# Reshaping a nanobody against the sulfurtransferase TusC

The starting design is a 126-residue nanobody that sits against a helix and a strand of TusC, a sulfurtransferase from a gammaproteobacterium. All structures and effects on binding described here are computer predictions, not measurements.

Target sequence: MRSVLYLVRRPPGLAANESIEMMLVSGVFEQPATVLFLDDGVWQLAAGQDASRVGRKDTAKALGALATYGVEALYVHAASAAARGIAPRDVTLTVDWIDDDGATRLLHGADVVITD

Starting nanobody: QVQLQESGGGLVQAGGSLRLSCAASGGTLSNAIAAWFRQAPGKAREFAAGINWSSGSTDYEDSVKGRFTISRDNAKNTMYLQMNSLKPEDTAVYYCAALVQIRYSPDGQRILELYWGKGTQVTVSS

Predicted complex (target, then binder):
């Protein structure tokens, strides 16, 4: 089994939707996905702030699908979230909050890295 | 820079068949994960069929299982979608997509990038 890491770095939009859709496709092929939200990608996790940023309905729905389709782990880079004022209470998805060392371990531990 | 080009779309009567092609240039699909998505008017783009190029493993959206067959030709760097028993509900713009390896990282990790084609129209009349 090959470990796959998706780096979600872009805010909500068409490009983010396309990346999420392909994550679902990739997961179907025996490559369970680990997802790390960092940089502007953390905006995709903020349900209340998603509404304030005029995010697309499709983006919010796609993120919910990640939790239900066997994506094994969702991570958020804590410093990226803090820099943008996103606290755990702003995130409805079950995610693990990791520091710089945790993010580095994920990046170095993956066999395949998919970036948006 | 990888480019994907779809062809084979058109107008067909319900019950008919079409074969779509997706040719890649500027890179190889030999280790790619590739797929067809479709977008009906006013709807979100949705997965239809996918293939792991290395293993040959395939998967299909439930609504197309048994009617659509995805395949590949390494020599032509081309993916195909054979669509049989077409229904008006299959009317959509069909897009090919691929996660293509663009490099290795210094640590030997595979770095993949997502590419999309421009789409080809399939219209199924009743």

Residues are numbered sequentially along each chain, not by an antibody scheme. The binder's I33, A35, F37 and F47 cover a largely nonpolar helical face formed by target M22, V25, S26 and F29. Its CDR2 also meets target F29, and its framework R45 forms a salt bridge with target E18. In CDR3, binder R110 and L112 pair through their backbones with target D111 and V113.

Every replacement is in the binder, and each mutant is compared with the working design, the best one so far.

## R110Y

Is the interaction with the target likely to be reinforced by R110Y?

No, it is likely undermined, and the mutant is dropped. The CDR3 arginine lies against target V112, hydrogen bonds through its backbone, and sits near the like charge of target R2. Tyrosine removes that charge, yet no reliable binding arrangement emerges. The contacts leave the reason unclear.

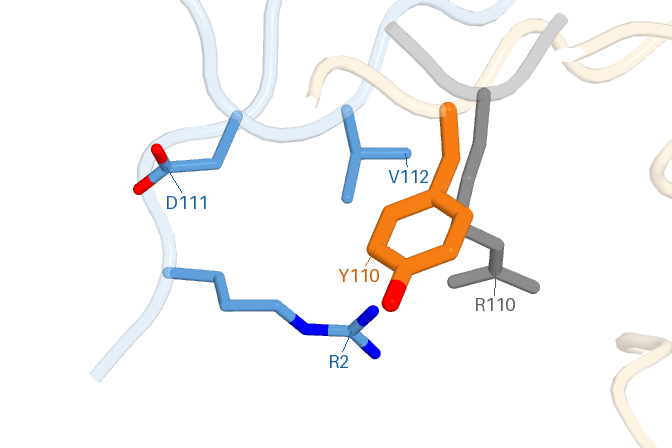
R110Y near target R2, D111 and V112, with the old side chain gray, the new one orange and target residues blue. Here and below, any dashes link polar atoms that lie close in one sampled model; some don't hold up in repeat predictions, and the text doesn't count them.

## I51M

What does I51M do to affinity for the target?

It raises the predicted affinity, and this mutant becomes the working design. Isoleucine and the more flexible methionine both merely graze target F29 from CDR2, so their contacts do not explain the gain.

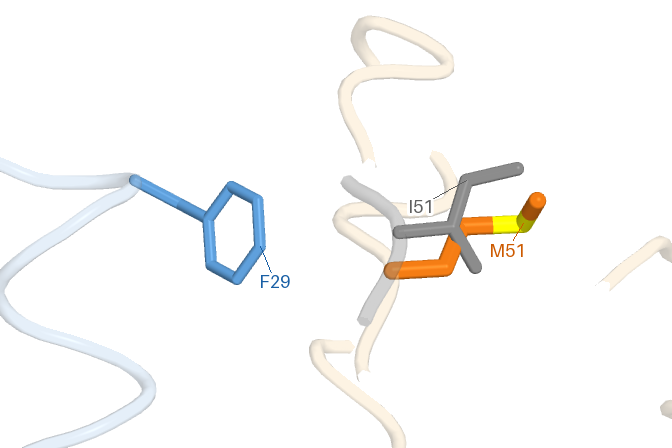
I51M beside target F29.

## M51I + L112F + L114P

Does M51I + L112F + L114P weaken the interaction?

No, the modelled interaction tightens, and all three replacements are kept, returning position 51 to isoleucine. In CDR3, F112 preserves the leucine's packing on target V112 and I114 and its backbone bonds to target V113 and T115. P114 likewise stays against target S19 and M22.

Binder A97 and W116 now reach target M22 and binder E113 meets target T115, although binder R110 leaves target V112. A broader nonpolar ring and a stiffer loop may improve the fit, but neither can be credited alone.

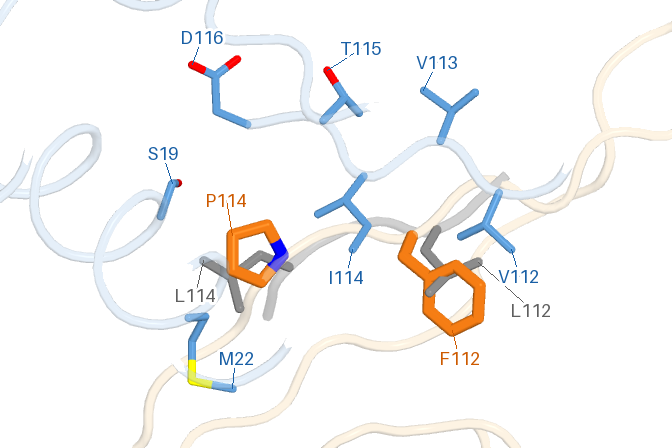
L112F and L114P with target S19, M22 and V112 through D116.

## I33H + G50F + D107S

Is I33H + G50F + D107S likely to reinforce binding?

No, binding is likely to suffer badly, and the mutant is discarded without a dependable pose. In CDR1, I33 rests on target S26, F29 and E30, while binder G50 and D107 only brush target F29 and H108, respectively. A polar histidine or a bulky new phenylalanine could disturb the fit around target F29, though the effects cannot be separated.

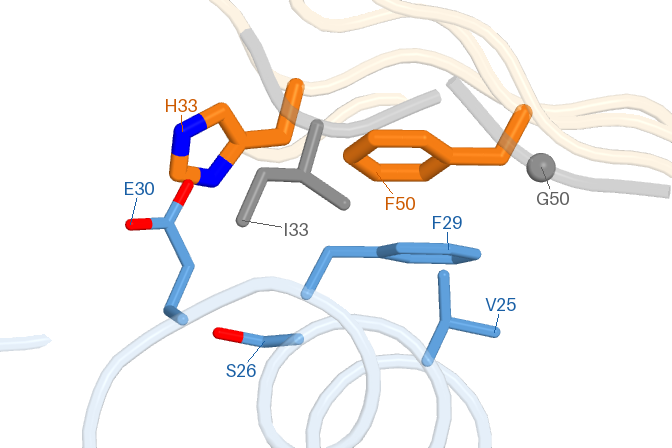
I33H and G50F near target V25, S26, F29 and E30.

## D107E + P114G

How does affinity respond to D107E + P114G?

Predicted affinity falls, so the working design stands. Binder E107 loses the aspartate's faint touch on target H108. Where proline nestles against target S19 and M22, glycine only skims M22 and T115. Binder I33 also loses target S26, and binder A35 and F37 lose M22. Removing the proline ring plausibly loosens packing on the helix.

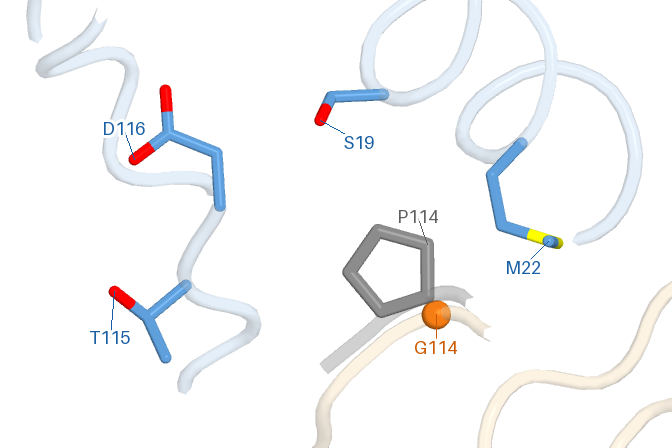
P114G near target S19, M22, T115 and D116.

## N52Q + D59F + R110V

Does N52Q + D59F + R110V weaken the interaction?

Yes, the predicted weakening is large, and the mutant is set aside because it cannot be placed reliably. In CDR2, N52 lies on target F29, and D59 on target V28 and F29. Larger side chains may crowd this spot. Binder R110 is also lost, and its replacement by tyrosine alone was already unfavorable.

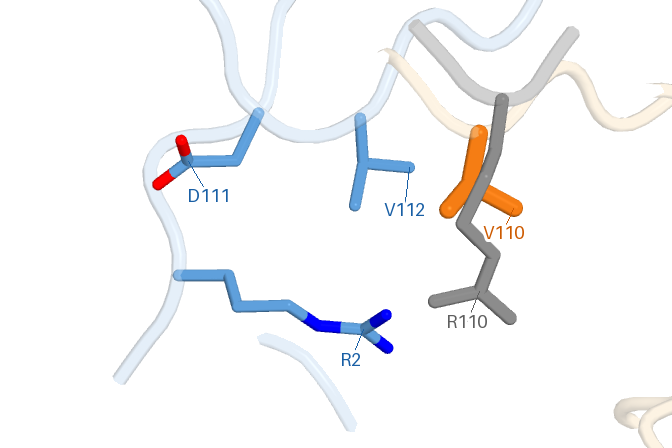
R110V near target R2, D111 and V112.

## A35S + F112W

Is the interaction likely to be reinforced by A35S + F112W?

No, it is likely to be severely undermined. No convincing complex forms, and neither replacement is kept. Serine puts a hydroxyl where CDR1 alanine meets the nonpolar target M22 and V25. Tryptophan may be too large for the place binder F112 occupies on target V112 and I114. Either could be responsible.

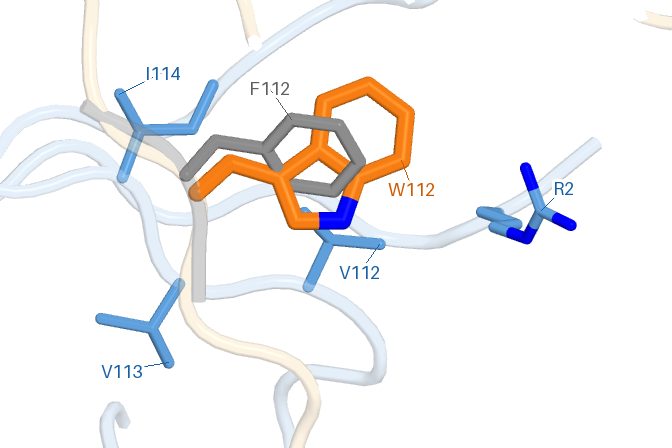
F112W near target R2, V112, V113 and I114.

## W53F + D107S

What does W53F + D107S do to affinity?

It raises the expected affinity, and both replacements join the working design. Neither aromatic residue at CDR2 position 53 steadily touches the target, and S107 gives up a marginal contact with target H108. Binder A35 loses target M22, while binder R45 and W116 lose target E21, so the contacts do not account for the gain. The result does suggest that D107S was not the main trouble alongside I33H + G50F.

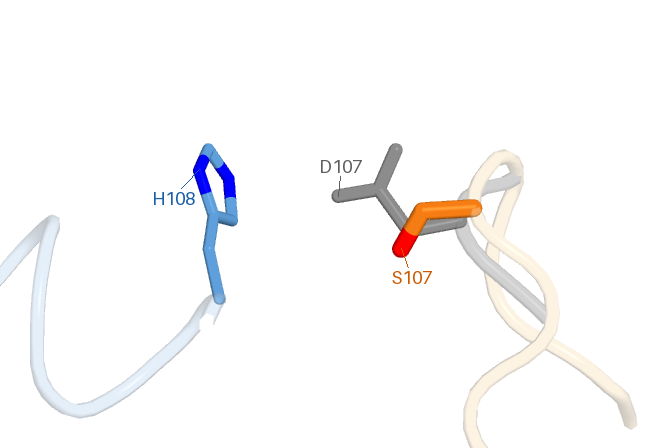
D107S near target H108.

## N52H + F112T

Does N52H + F112T weaken the interaction?

Yes, it sharply weakens the modelled interaction, and the mutant is dropped. Binder H52 stays on target F29 and adds a hydrogen bond to target E30. Binder T112 keeps the backbone pairing and touches target I114 but no longer covers target V112, and binder P114 loses target S19. The lost nonpolar packing may outweigh the new bond.

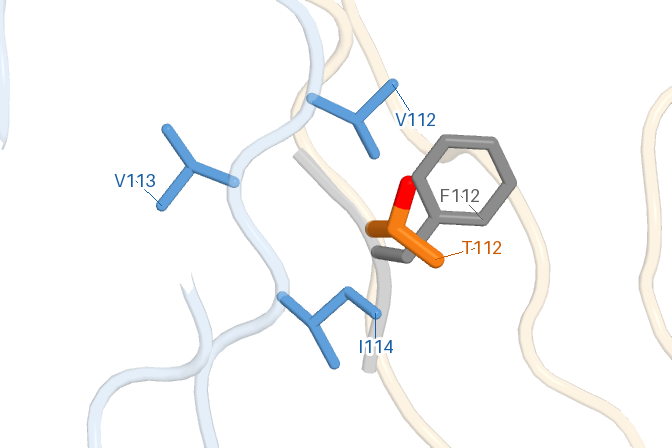
F112T against target V112, V113 and I114.

## N52W + L99Y + R110H

Is N52W + L99Y + R110H likely to strengthen the interaction?

No, it is likely to be much weaker, with no trustworthy pose, and the working design stays. CDR3 L99 bridges target M22 and I114, a nonpolar spot that tyrosine may overfill. Tryptophan adds bulk where binder N52 meets target F29, and the strand-pairing binder R110 is replaced again. No single cause can be assigned.

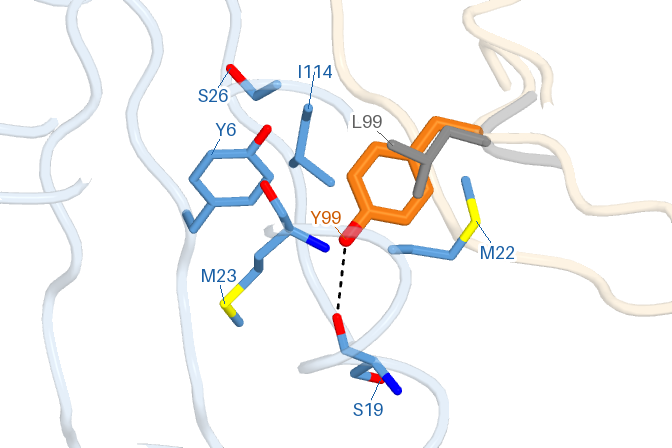
L99Y among target Y6, S19, M22, M23, S26 and I114.

## Q109R + P114L

What happens to affinity with Q109R + P114L?

Predicted affinity drops steeply, and the mutant, lacking a credible pose, is not kept. CDR3 Q109 hydrogen bonds to the backbone of target L107 and A110 and leans on target H108. The longer, charged arginine may not reproduce that geometry, while leucine removes the rigid proline beside target S19 and M22.

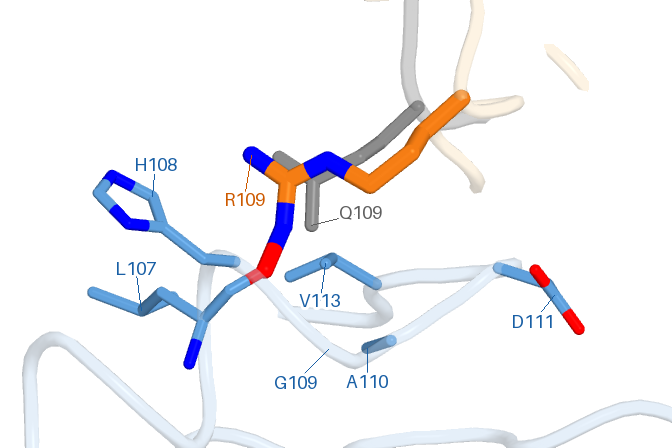
Q109R near target L107 through D111 and V113.

## F112H

Does F112H weaken the interaction?

Yes, the computed interaction is far weaker, so phenylalanine stays. Histidine retains the packing on target V112 and I114 and the backbone bonds to target V113 and T115. With the contacts unchanged, polarity is the likely explanation: burying ring nitrogens against hydrocarbon costs them their bonds to water. This fits leucine and phenylalanine serving here, and the poor showing of the threonine mutant.

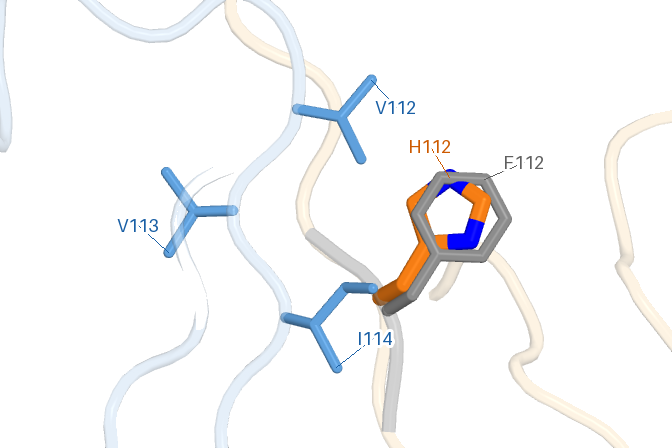
F112H against target V112, V113 and I114.

## V100I + S105T

Is the interaction likely to be reinforced by V100I + S105T?

Yes, it is likely reinforced, and this mutant becomes the working design. Neither CDR3 position holds a steady contact with the target before or after. The slightly larger side chains might support the loop's shape, but the interface offers no direct explanation.

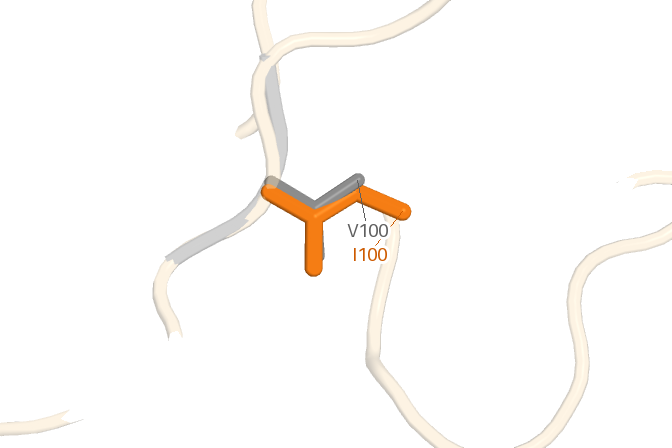
V100I, with no target residue close enough to be drawn.

## L99I + T105P + P114L

What does L99I + T105P + P114L do to affinity?

It greatly lowers the predicted affinity, and the mutant is discarded. Binder I99 still meets target M22 and I114, and P105 stays clear of the target. Binder L114 keeps target S19 and M22 and adds a backbone bond to target T115, while binder A35 regains M22.

However, binder I33 loses target V25, W116 loses target M22, and Q109 loses its bond to the target H108 backbone. Removing one proline and introducing another may reshape CDR3 unfavorably.

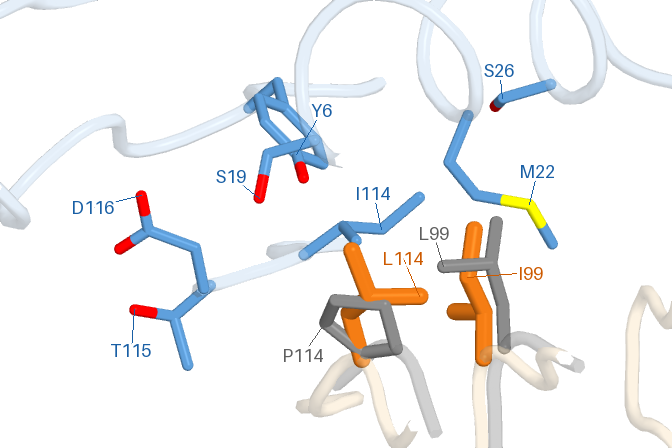
P114L and L99I near target Y6, S19, M22, S26, I114, T115 and D116.

## I33N + A97F

Does I33N + A97F weaken the interaction?

Yes, it is predicted to weaken it greatly, and neither replacement is kept. Binder N33 touches target V28 and F29 but gives up the isoleucine's hold on V25, S26 and E30. CDR3 F97 extends from target M22 to V25, while binder F47, N52 and R45 lose packing on target V25, F29 and E18, respectively. Added polarity and bulk may together unseat the binder from the helix.

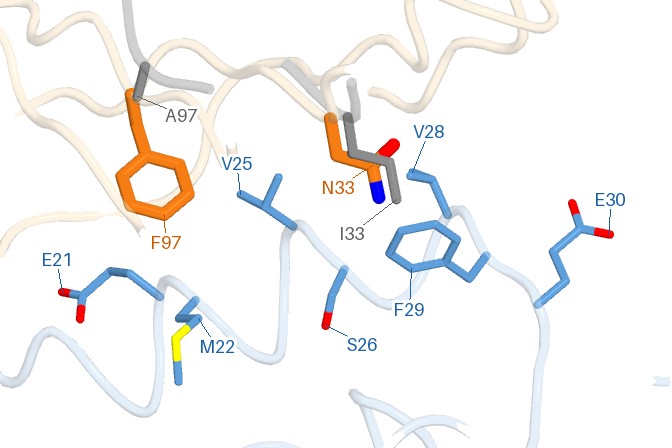
I33N and A97F near target E21, M22, V25, S26, V28, F29 and E30.

## The resulting design

The best design overall is the V100I + S105T mutant. Relative to the start it carries W53F + V100I + S105T + D107S + L112F + L114P, and it is predicted to bind far better, with a confidently modelled interface.

Final nanobody: QVQLQESGGGLVQAGGSLRLSCAASGGTLSNAIAAWFRQAPGKAREFAAGINFSSGSTDYEDSVKGRFTISRDNAKNTMYLQMNSLKPEDTAVYYCAALIQIRYTPSGQRIFEPYWGKGTQVTVSS

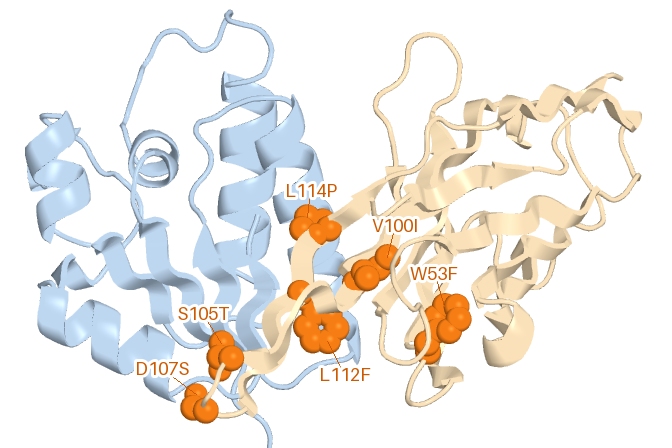
The final complex, with the target pale blue, the binder pale orange and side chains that differ from the start as orange spheres.

## What TusC wants from a binder

The predictions favor nonpolar cover over the helix bearing target M22, V25 and F29. The binder supplies isoleucine at 33, small alanines at 35 and 97, phenylalanines at 37 and 47, and leucine at 99. At the edges, binder R45 pairs with target E18, and modestly sized binder N52, S57 and D59 meet target F29.

Along the target strand, they favor CDR3 backbone pairing with phenylalanine at binder 112 covering target V112 and I114. They also favor keeping binder Q109 for bonds to the target backbone, R110 despite the nearby target R2, and P114 against target S19 and M22.

The clearest things to avoid are histidine at binder 112 and tyrosine at 110, each unfavorable alone. Combined replacements also argue, less directly, against polar residues at binder 33 and 35, extra bulk at 50, 52, 59, 97, 99 or 112, and loss of P114. Conservative changes away from the interface can improve the prediction, whereas an added hydrogen bond does not guarantee it.